The target is an HTH merR-type domain-containing protein from Stappiaceae, and the sequence used may be just one domain of it. Its site is a mostly helical surface where nonpolar side chains lie among charged ones.

Target sequence: MNDTLKKKLRFSDIVYGAGATPKAVRNWMQRKQIRLTTFETDGWREFNLLDVLLLALIRRMVDHGVSVEEASDIANVVVVGHGVAFNDQATAYRNLVRFSGQNLILWRSIADWKFQVLDLAKTEANDLPPCFVCLSLEEISASAIERAVIGSEGERLDDERQIAAALEKLIITIKDATPDRNDS

The starting binder is a helical miniprotein of 94 residues: SERRDKIIDNLEDRIDEALEKLESDEDIAEIILLLLILSILKGGDVADELFDLVEQNDLEAMIDYLAENVDEIIKDGPISKSTIFFLIFLFSLI

Predicted structure:
Amino acid sequence: MNDTLKKKLRFSDIVYGAGATPKAVRNWMQRKQIRLTTFETDGWREFNLLDVLLLALIRRMVDHGVSVEEASDIANVVVVGHGVAFNDQATAYRNLVRFSGQNLILWRSIADWKFQVLDLAKTEANDLPPCFVCLSLEEISASAIERAVIGSEGERLDDERQIAAALEKLIITIKDATPDRNDS
Amino acid sequence: SERRDKIIDNLEDRIDEALEKLESDEDIAEIILLLLILSILKGGDVADELFDLVEQNDLEAMIDYLAENVDEIIKDGPISKSTIFFLIFLFSLI
């Protein structure tokens, strides 16, 4: 259990994590063009790591010419799932775990952007559109989370020693969650 | 080699099966461990010892191996920084 992993994030943290500009993100929020997991109640709010991921995906799609509203809809389907309530943790978790080997591909078809999540290395060329944008879900997520978490703690983005400490904490967390048992 | 490829293929199948049967937080920790191991095995030339532990399905020994070899895993590069932080993110959701 790591306080860093459950840290509440500020607006500046999620913007830095996503690599977006504060002005653009404020405009998107004010115009209600994007949908994050938190609701604004008093003009001020705290964000979470899912918000960072959503914003990072939105920013990357907008960079390739997807409209802000379309990018928000796609990001929410990809991260949260189409028609799936996040209160079904097992199903939502399966969806996110599969990011580990998968890509979001995007292509323009007549009037709309189309998208699909797939393992590009295992997909036949005949099953792909002739031209598409490919976004690595794992790398985009990892970069955004790293930036948001390290920046939100005030620590410098750092050398191998901090990465080693993160890996050690991950290993300890796995060990603590895995009961000592010998099922020979 | 063929042996290593078979071990990796079997590990991928194990992860897929564990995902379908996911019921508890202990199952999630096992899946994250196996994803970490898979990334290391696919990322470069690692010692046969880790392949042996995977083949034996000895989860505790795999955890101990990782803990004892953190610096080599990071410095010599079979696992990317991206993978480490993504797995940390997956834990943060539980």

All structures and binding changes described here are a computational model's predictions, not observations. Each design is built on the current lead, initially the starting binder, and compared with it. Edits always name binder residues, and the partners they contact belong to the target.

## Design 1

The edits are L19R, D71F, K81H and F86M. Binder L19 lies against target V97 and R98, K81 forms a salt bridge with E146, and F86 meets E138 and S141, while D71 has no stable partner.

The result is a large predicted loss, with no reliable placement of the binder. Putting charge at a nonpolar contact while removing a salt bridge may contribute.

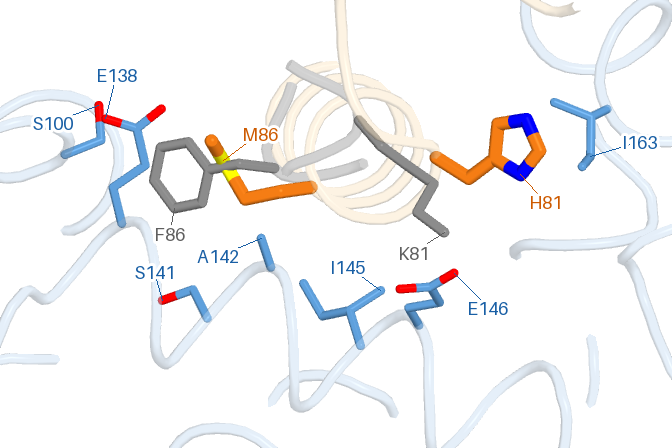
F86M and K81H near target E138, S141, E146 and I163, with old side chains gray, new ones orange and target residues blue. Dashes in these pictures mark polar contacts in a single prediction; the text follows the consensus of the predictions, so the two can differ.

## Design 2

This design combines L33Y, L36V, I88M and S92V. The original residues touch target I174 (from L33), L167 (from L36), L5, A166 and L170 (from I88), and L5 (from S92).

The calculation strongly disfavors it and finds no dependable binding arrangement. Reshaping several contacts along one target helix may spoil the fit.

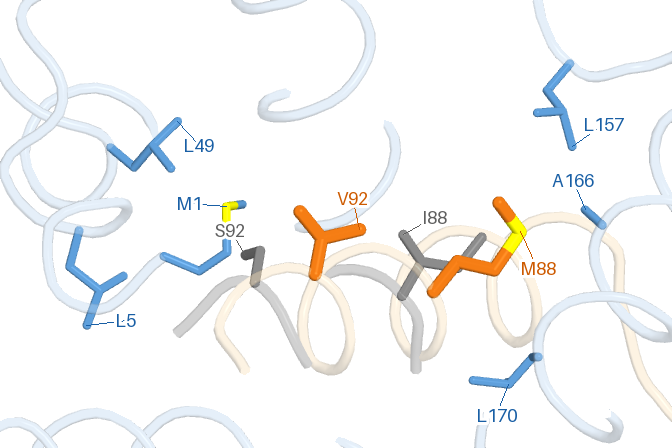
I88M and S92V near target L5, A166 and L170.

## Design 3

L19W, V70I and L93F each enlarge a nonpolar side chain. Binder L19 contacts target V97 and R98, V70 contacts A164, L167 and E168, and L93 contacts Y93 and L96.

The design ranks lower. The new residues reach target Y93, I171 and L50 respectively, but binder L22 and L90 lose Y93. The added bulk may displace existing packing.

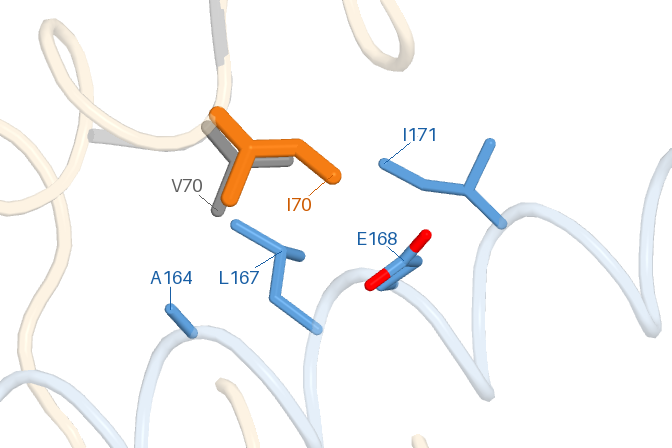
V70I beside target A164, L167, E168 and I171.

## Design 4

Here the edits are L19D, I32W, F91H and L93V. Binder L19 and L93 lie on the target's Y93 to R98 stretch, I32 touches I174, and F91 covers L170, T173 and I174.

The design is far inferior by the score, and its position on the target is uncertain. Aspartate and histidine bring polarity to nonpolar contacts, and tryptophan may crowd I174, but these effects cannot be separated.

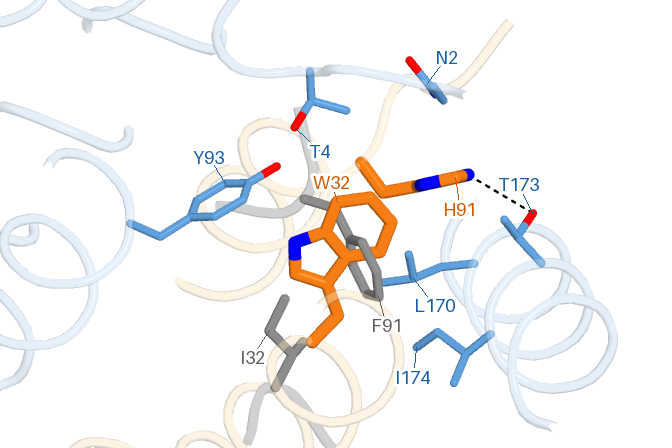
F91H and I32W near target L170, T173 and I174.

## Design 5

The only edit is I74L, at a residue resting against target A164 and L167.

Predicted binding is essentially unchanged, so the edit is not kept. Leucine retains both partners and adds I163, while binder I73 loses L167. The position appears to accept either shape.

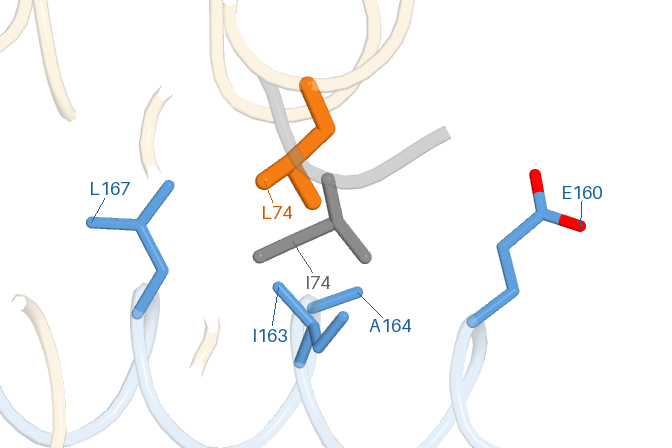
I74L beside target I163, A164 and L167.

## Design 6

This design carries E12K, I28V and I88L. Binder E12 only grazes target K122, I28 touches Y93, and I88 sits among L5, A166 and L170.

It is predicted to bind more tightly and becomes the current lead, with all three edits. K12 forms a salt bridge with target D119, although it also lies near the like-charged K122. V28 keeps Y93, and L88 trades A166 for K169. Binder I31, L36 and I84 gain V97, L170 and A166 respectively. Better nonpolar fit or the new charge pair could be responsible.

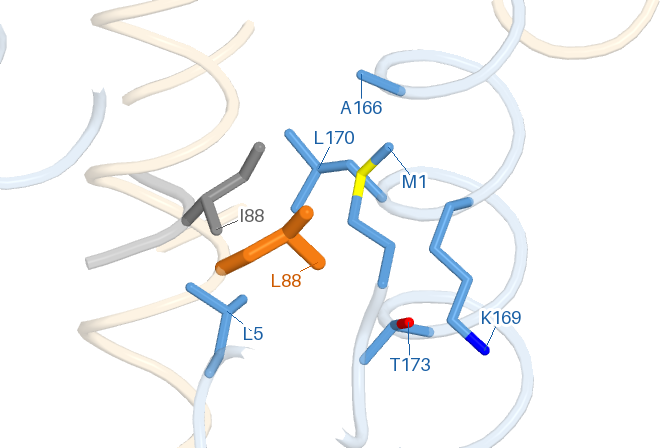
I88L among target L5, A166, K169 and L170.

## Design 7

The edits are L19M, L22F and L38F. Binder L19 contacts target R94, V97 and R98, with a backbone hydrogen bond to R94. L22 contacts Y93 and R94, and L38 brushes S100.

The calculation disfavors this set. M19 keeps only V97, F22 finds no new partner, and F38 makes no lasting contact. Binder I31 also loses V97, suggesting looser packing on this helix.

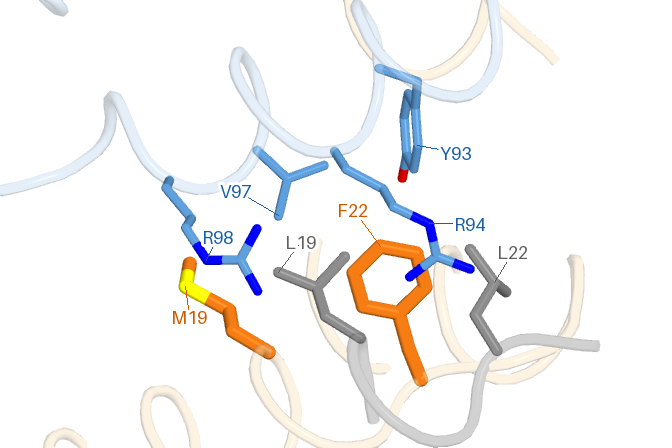
L19M and L22F beside target Y93, R94, V97 and R98.

## Design 8

E60R, I84E, F85Y and L87Y come together. Binder E60 forms a salt bridge with target R181, I84 touches A166, L167 and L170, F85 touches M1, E146 and V149, and L87 touches L170.

A large predicted loss follows. R60 loses the salt bridge, E84 touches only I163, and Y87 leaves L170. Y85 gains a hydrogen bond to the L157 backbone, but that probably cannot repay the lost nonpolar cover around L170.

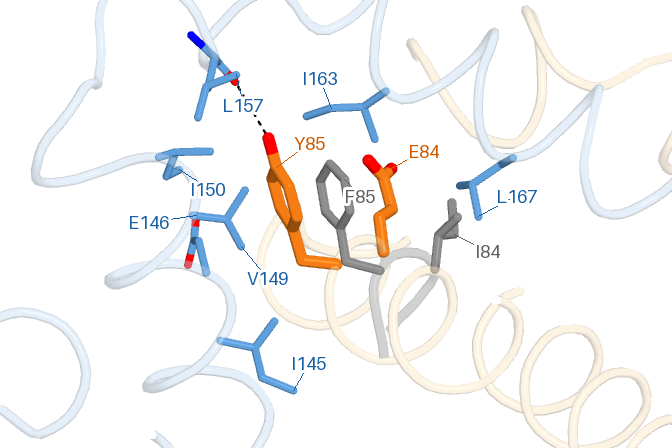
F85Y and I84E near target E146, V149, L157, I163 and L167.

## Design 9

This design tests V28K, E30Q and L93M. Binder V28 and L93 both touch target Y93, and E30 has no regular partner.

It ranks about level, and the current lead stays. K28 still lies against Y93 and adds a backbone hydrogen bond, M93 adds A92 and L96, and Q30 remains free. Binder A29 loses A177. These positions may be tolerant, or the effects may cancel.

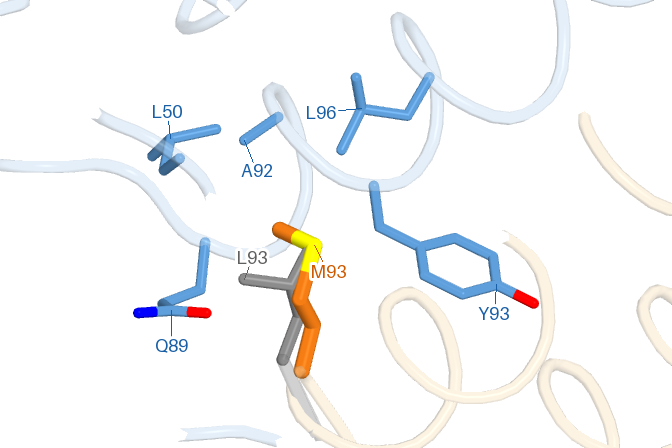
L93M beside target A92, Y93 and L96.

## Design 10

The edits are L19E, K81F, S82V and F91H. Binder L19 contacts target R94, V97 and R98. K81 and S82 make a salt bridge and hydrogen bonds with E146, and F91 spans L170, T173, I174 and A177.

The design is predicted to bind much more weakly, and the binder shifts. E19 pairs with R94 but loses V97 and R98, F81 has no stable partner, V82 keeps only A142, and H91 only L170. The new salt bridge seems a poor exchange for the lost packing and polar bonds.

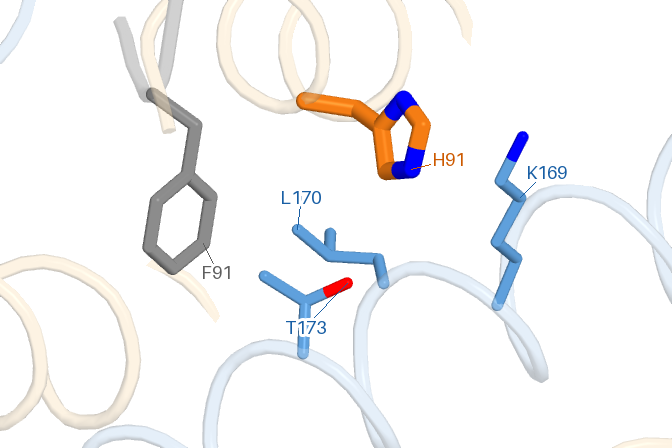
F91H near target K169, L170 and T173, with the old binder laid onto the new pose.

## Design 11

This design combines F86E, L88F, L90F and S92Q. Binder F86 touches target L96, S141, A142 and I145, L88 touches L5, K169 and L170, and L90 touches Y93 and L96. S92 only skims L5 and K6.

It ranks far lower, with no trustworthy model of the complex. Plausible causes are a charge in a largely nonpolar pocket and crowding by the added rings.

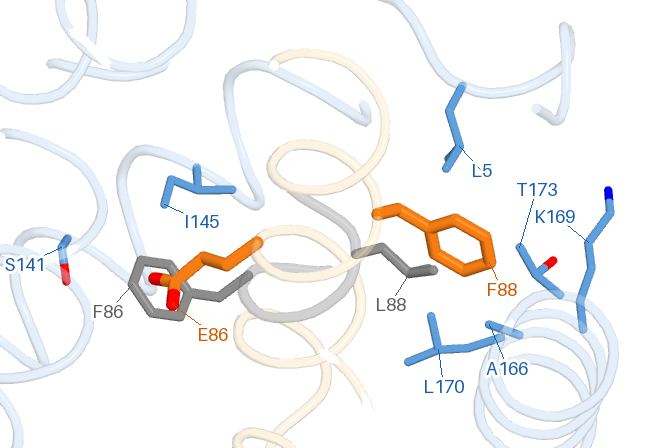
L88F and F86E near target L5, S141, I145, K169 and L170.

## Design 12

Next come L22F, L36F and F86Q. Binder L22 meets target Y93 and R94, L36 meets L167 and L170, and F86 occupies the pocket by L96 and I145.

The calculation heavily disfavors the design and cannot place it with confidence. Glutamine may be too polar for that pocket, or the rings too large for the leucine sites.

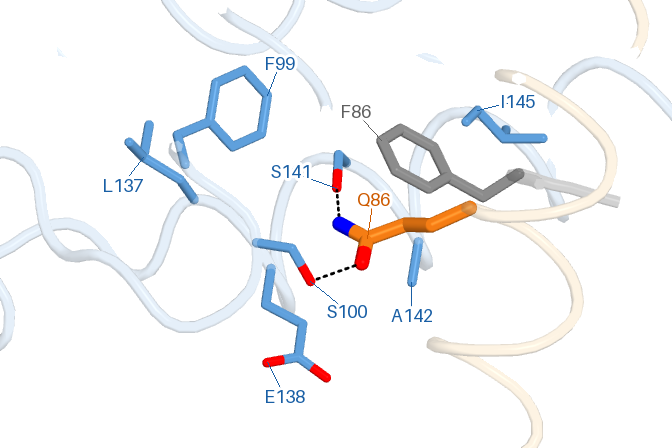
F86Q near target S141, A142 and I145.

## Design 13

F85I is made alone. The phenylalanine contacts target M1, E146 and V149.

The design is superior by the score and becomes the current lead. I85 keeps E146 and exchanges its other partners for A142, I145 and L157. Binder K81 gains L157, T83 gains a backbone hydrogen bond to E138, and S82 loses its side-chain hydrogen bond to E146. The smaller, branched side chain probably seats better against this helix.

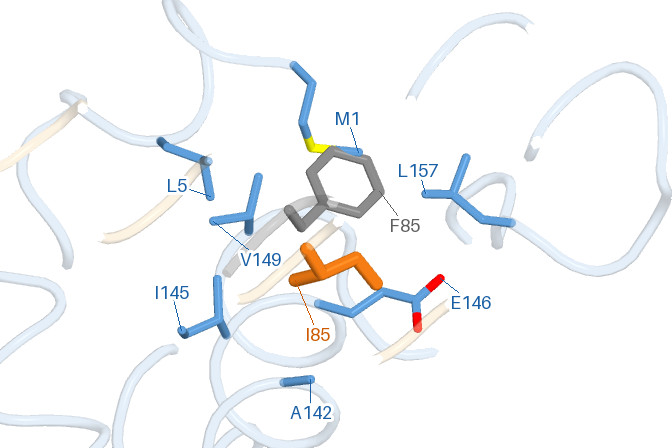
F85I among target A142, I145, E146 and L157.

## Design 14

The edits are L19M, I32V and L66Y. Binder L19 touches target V97 and R98, I32 touches I174, and L66 touches I171.

This gives a predicted loss. Each replacement keeps its partners, so the local contacts do not explain the result. Elsewhere, binder D16 loses its salt bridge with R98, and A29 and I63 lose A177 and T178, which may matter more.

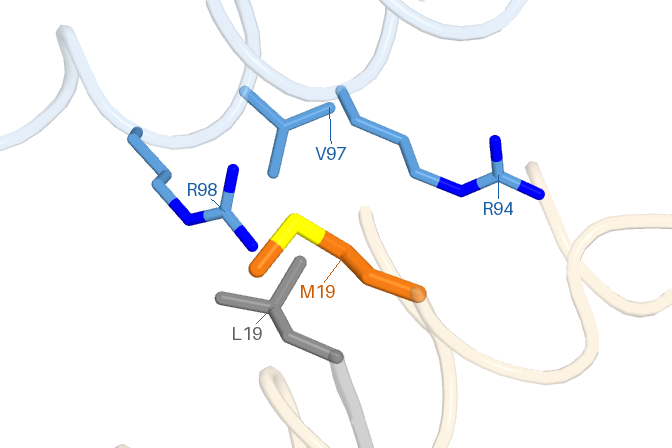
L19M beside target R94, V97 and R98.

## Design 15

This design carries L19Y, D71M and L87F. Binder L19 rests on target V97 and R98, D71 is just within reach of A164, and L87 touches L170.

It is strongly disfavored by the calculation. Y19 adds hydrogen bonds to V97 and R98, F87 adds S100, and M71 stays peripheral. However, binder D16 loses its salt bridge with R98 and L22 loses Y93. The rings may disturb their neighbors, though the contacts hardly account for so large a drop.

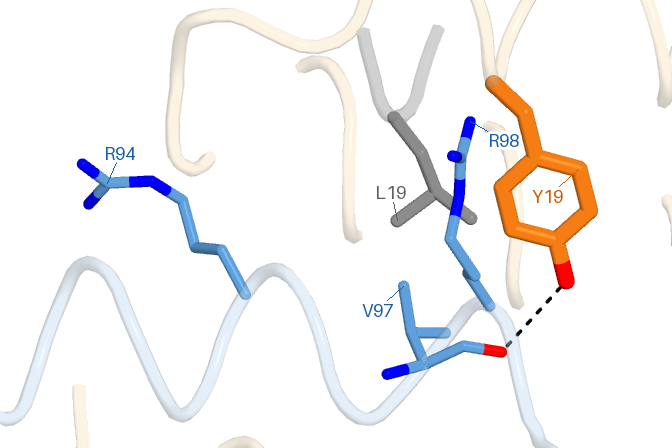
L19Y beside target R94, V97 and R98.

## Design 16

The edits are A29T, L35I, T83K and F86L. Binder A29 touches target A177, and L35 lightly brushes V97 and S100. T83 hydrogen bonds to E138, and F86 contacts L96, F99, E138 and S141.

The outcome is a predicted gain, and all four edits enter the current lead. T29 adds I174, I35 settles against V97, and K83 forms a salt bridge with E138. L86 gives up L96 and F99 and gains A142. Charge pairing and compact nonpolar packing may both help, but no edit is isolated.

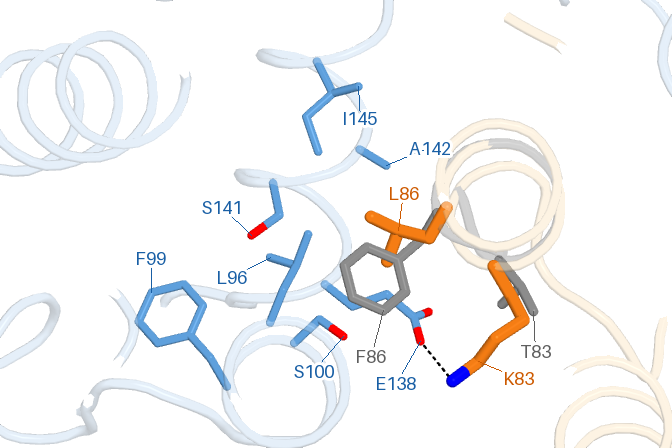
F86L and T83K near target L96, F99, E138, S141 and A142.

## What the predictions favor

Design 16 is the best overall, ranking far above the start with a confidently modelled interface. It carries E12K, I28V, A29T, L35I, T83K, F85I, F86L and I88L.

Final sequence: SERRDKIIDNLKDRIDEALEKLESDEDVTEIILLILILSILKGGDVADELFDLVEQNDLEAMIDYLAENVDEIIKDGPISKSKIILLLFLFSLI

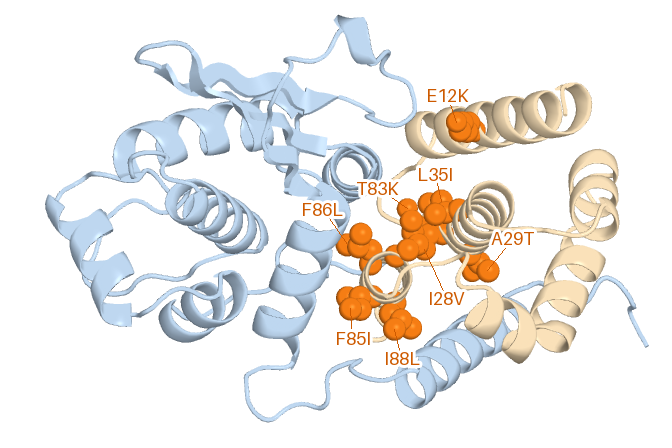
The final complex, with the target pale blue, the binder pale orange and side chains that differ from the start as orange spheres.

The predictions favor nonpolar cover along the target helix from I163 to A177. Binder L33, L36, I63, L66, I74, I84, L87, L88 and F91 supply much of it. On the helix bearing target Y93 and V97, they favor compact side chains such as binder L19, L22, V28, I35 and L90. Every design replacing L19 ranks lower, though each also carries other edits. Binder F89, never edited, lies among target L5, L49, L96 and I145.

Near target A142, isoleucine is favored over phenylalanine at binder position 85, the only gain traced to a single edit. Leucine at 86 is part of a favored set, whereas methionine, glutamate and glutamine appear only in disfavored ones. Charged residues fit best around this nonpolar core, with binder K81 and K83 pairing with target D158 and E138, and binder D16 and E20 with target R98.

The changes to avoid, judging from combined edits, are polar or charged replacements at binder 19, 84, 86 and 91, and new aromatic rings at 19, 22, 36 and 87. Extra contacts are not enough for a predicted gain, and they often come with lost packing nearby.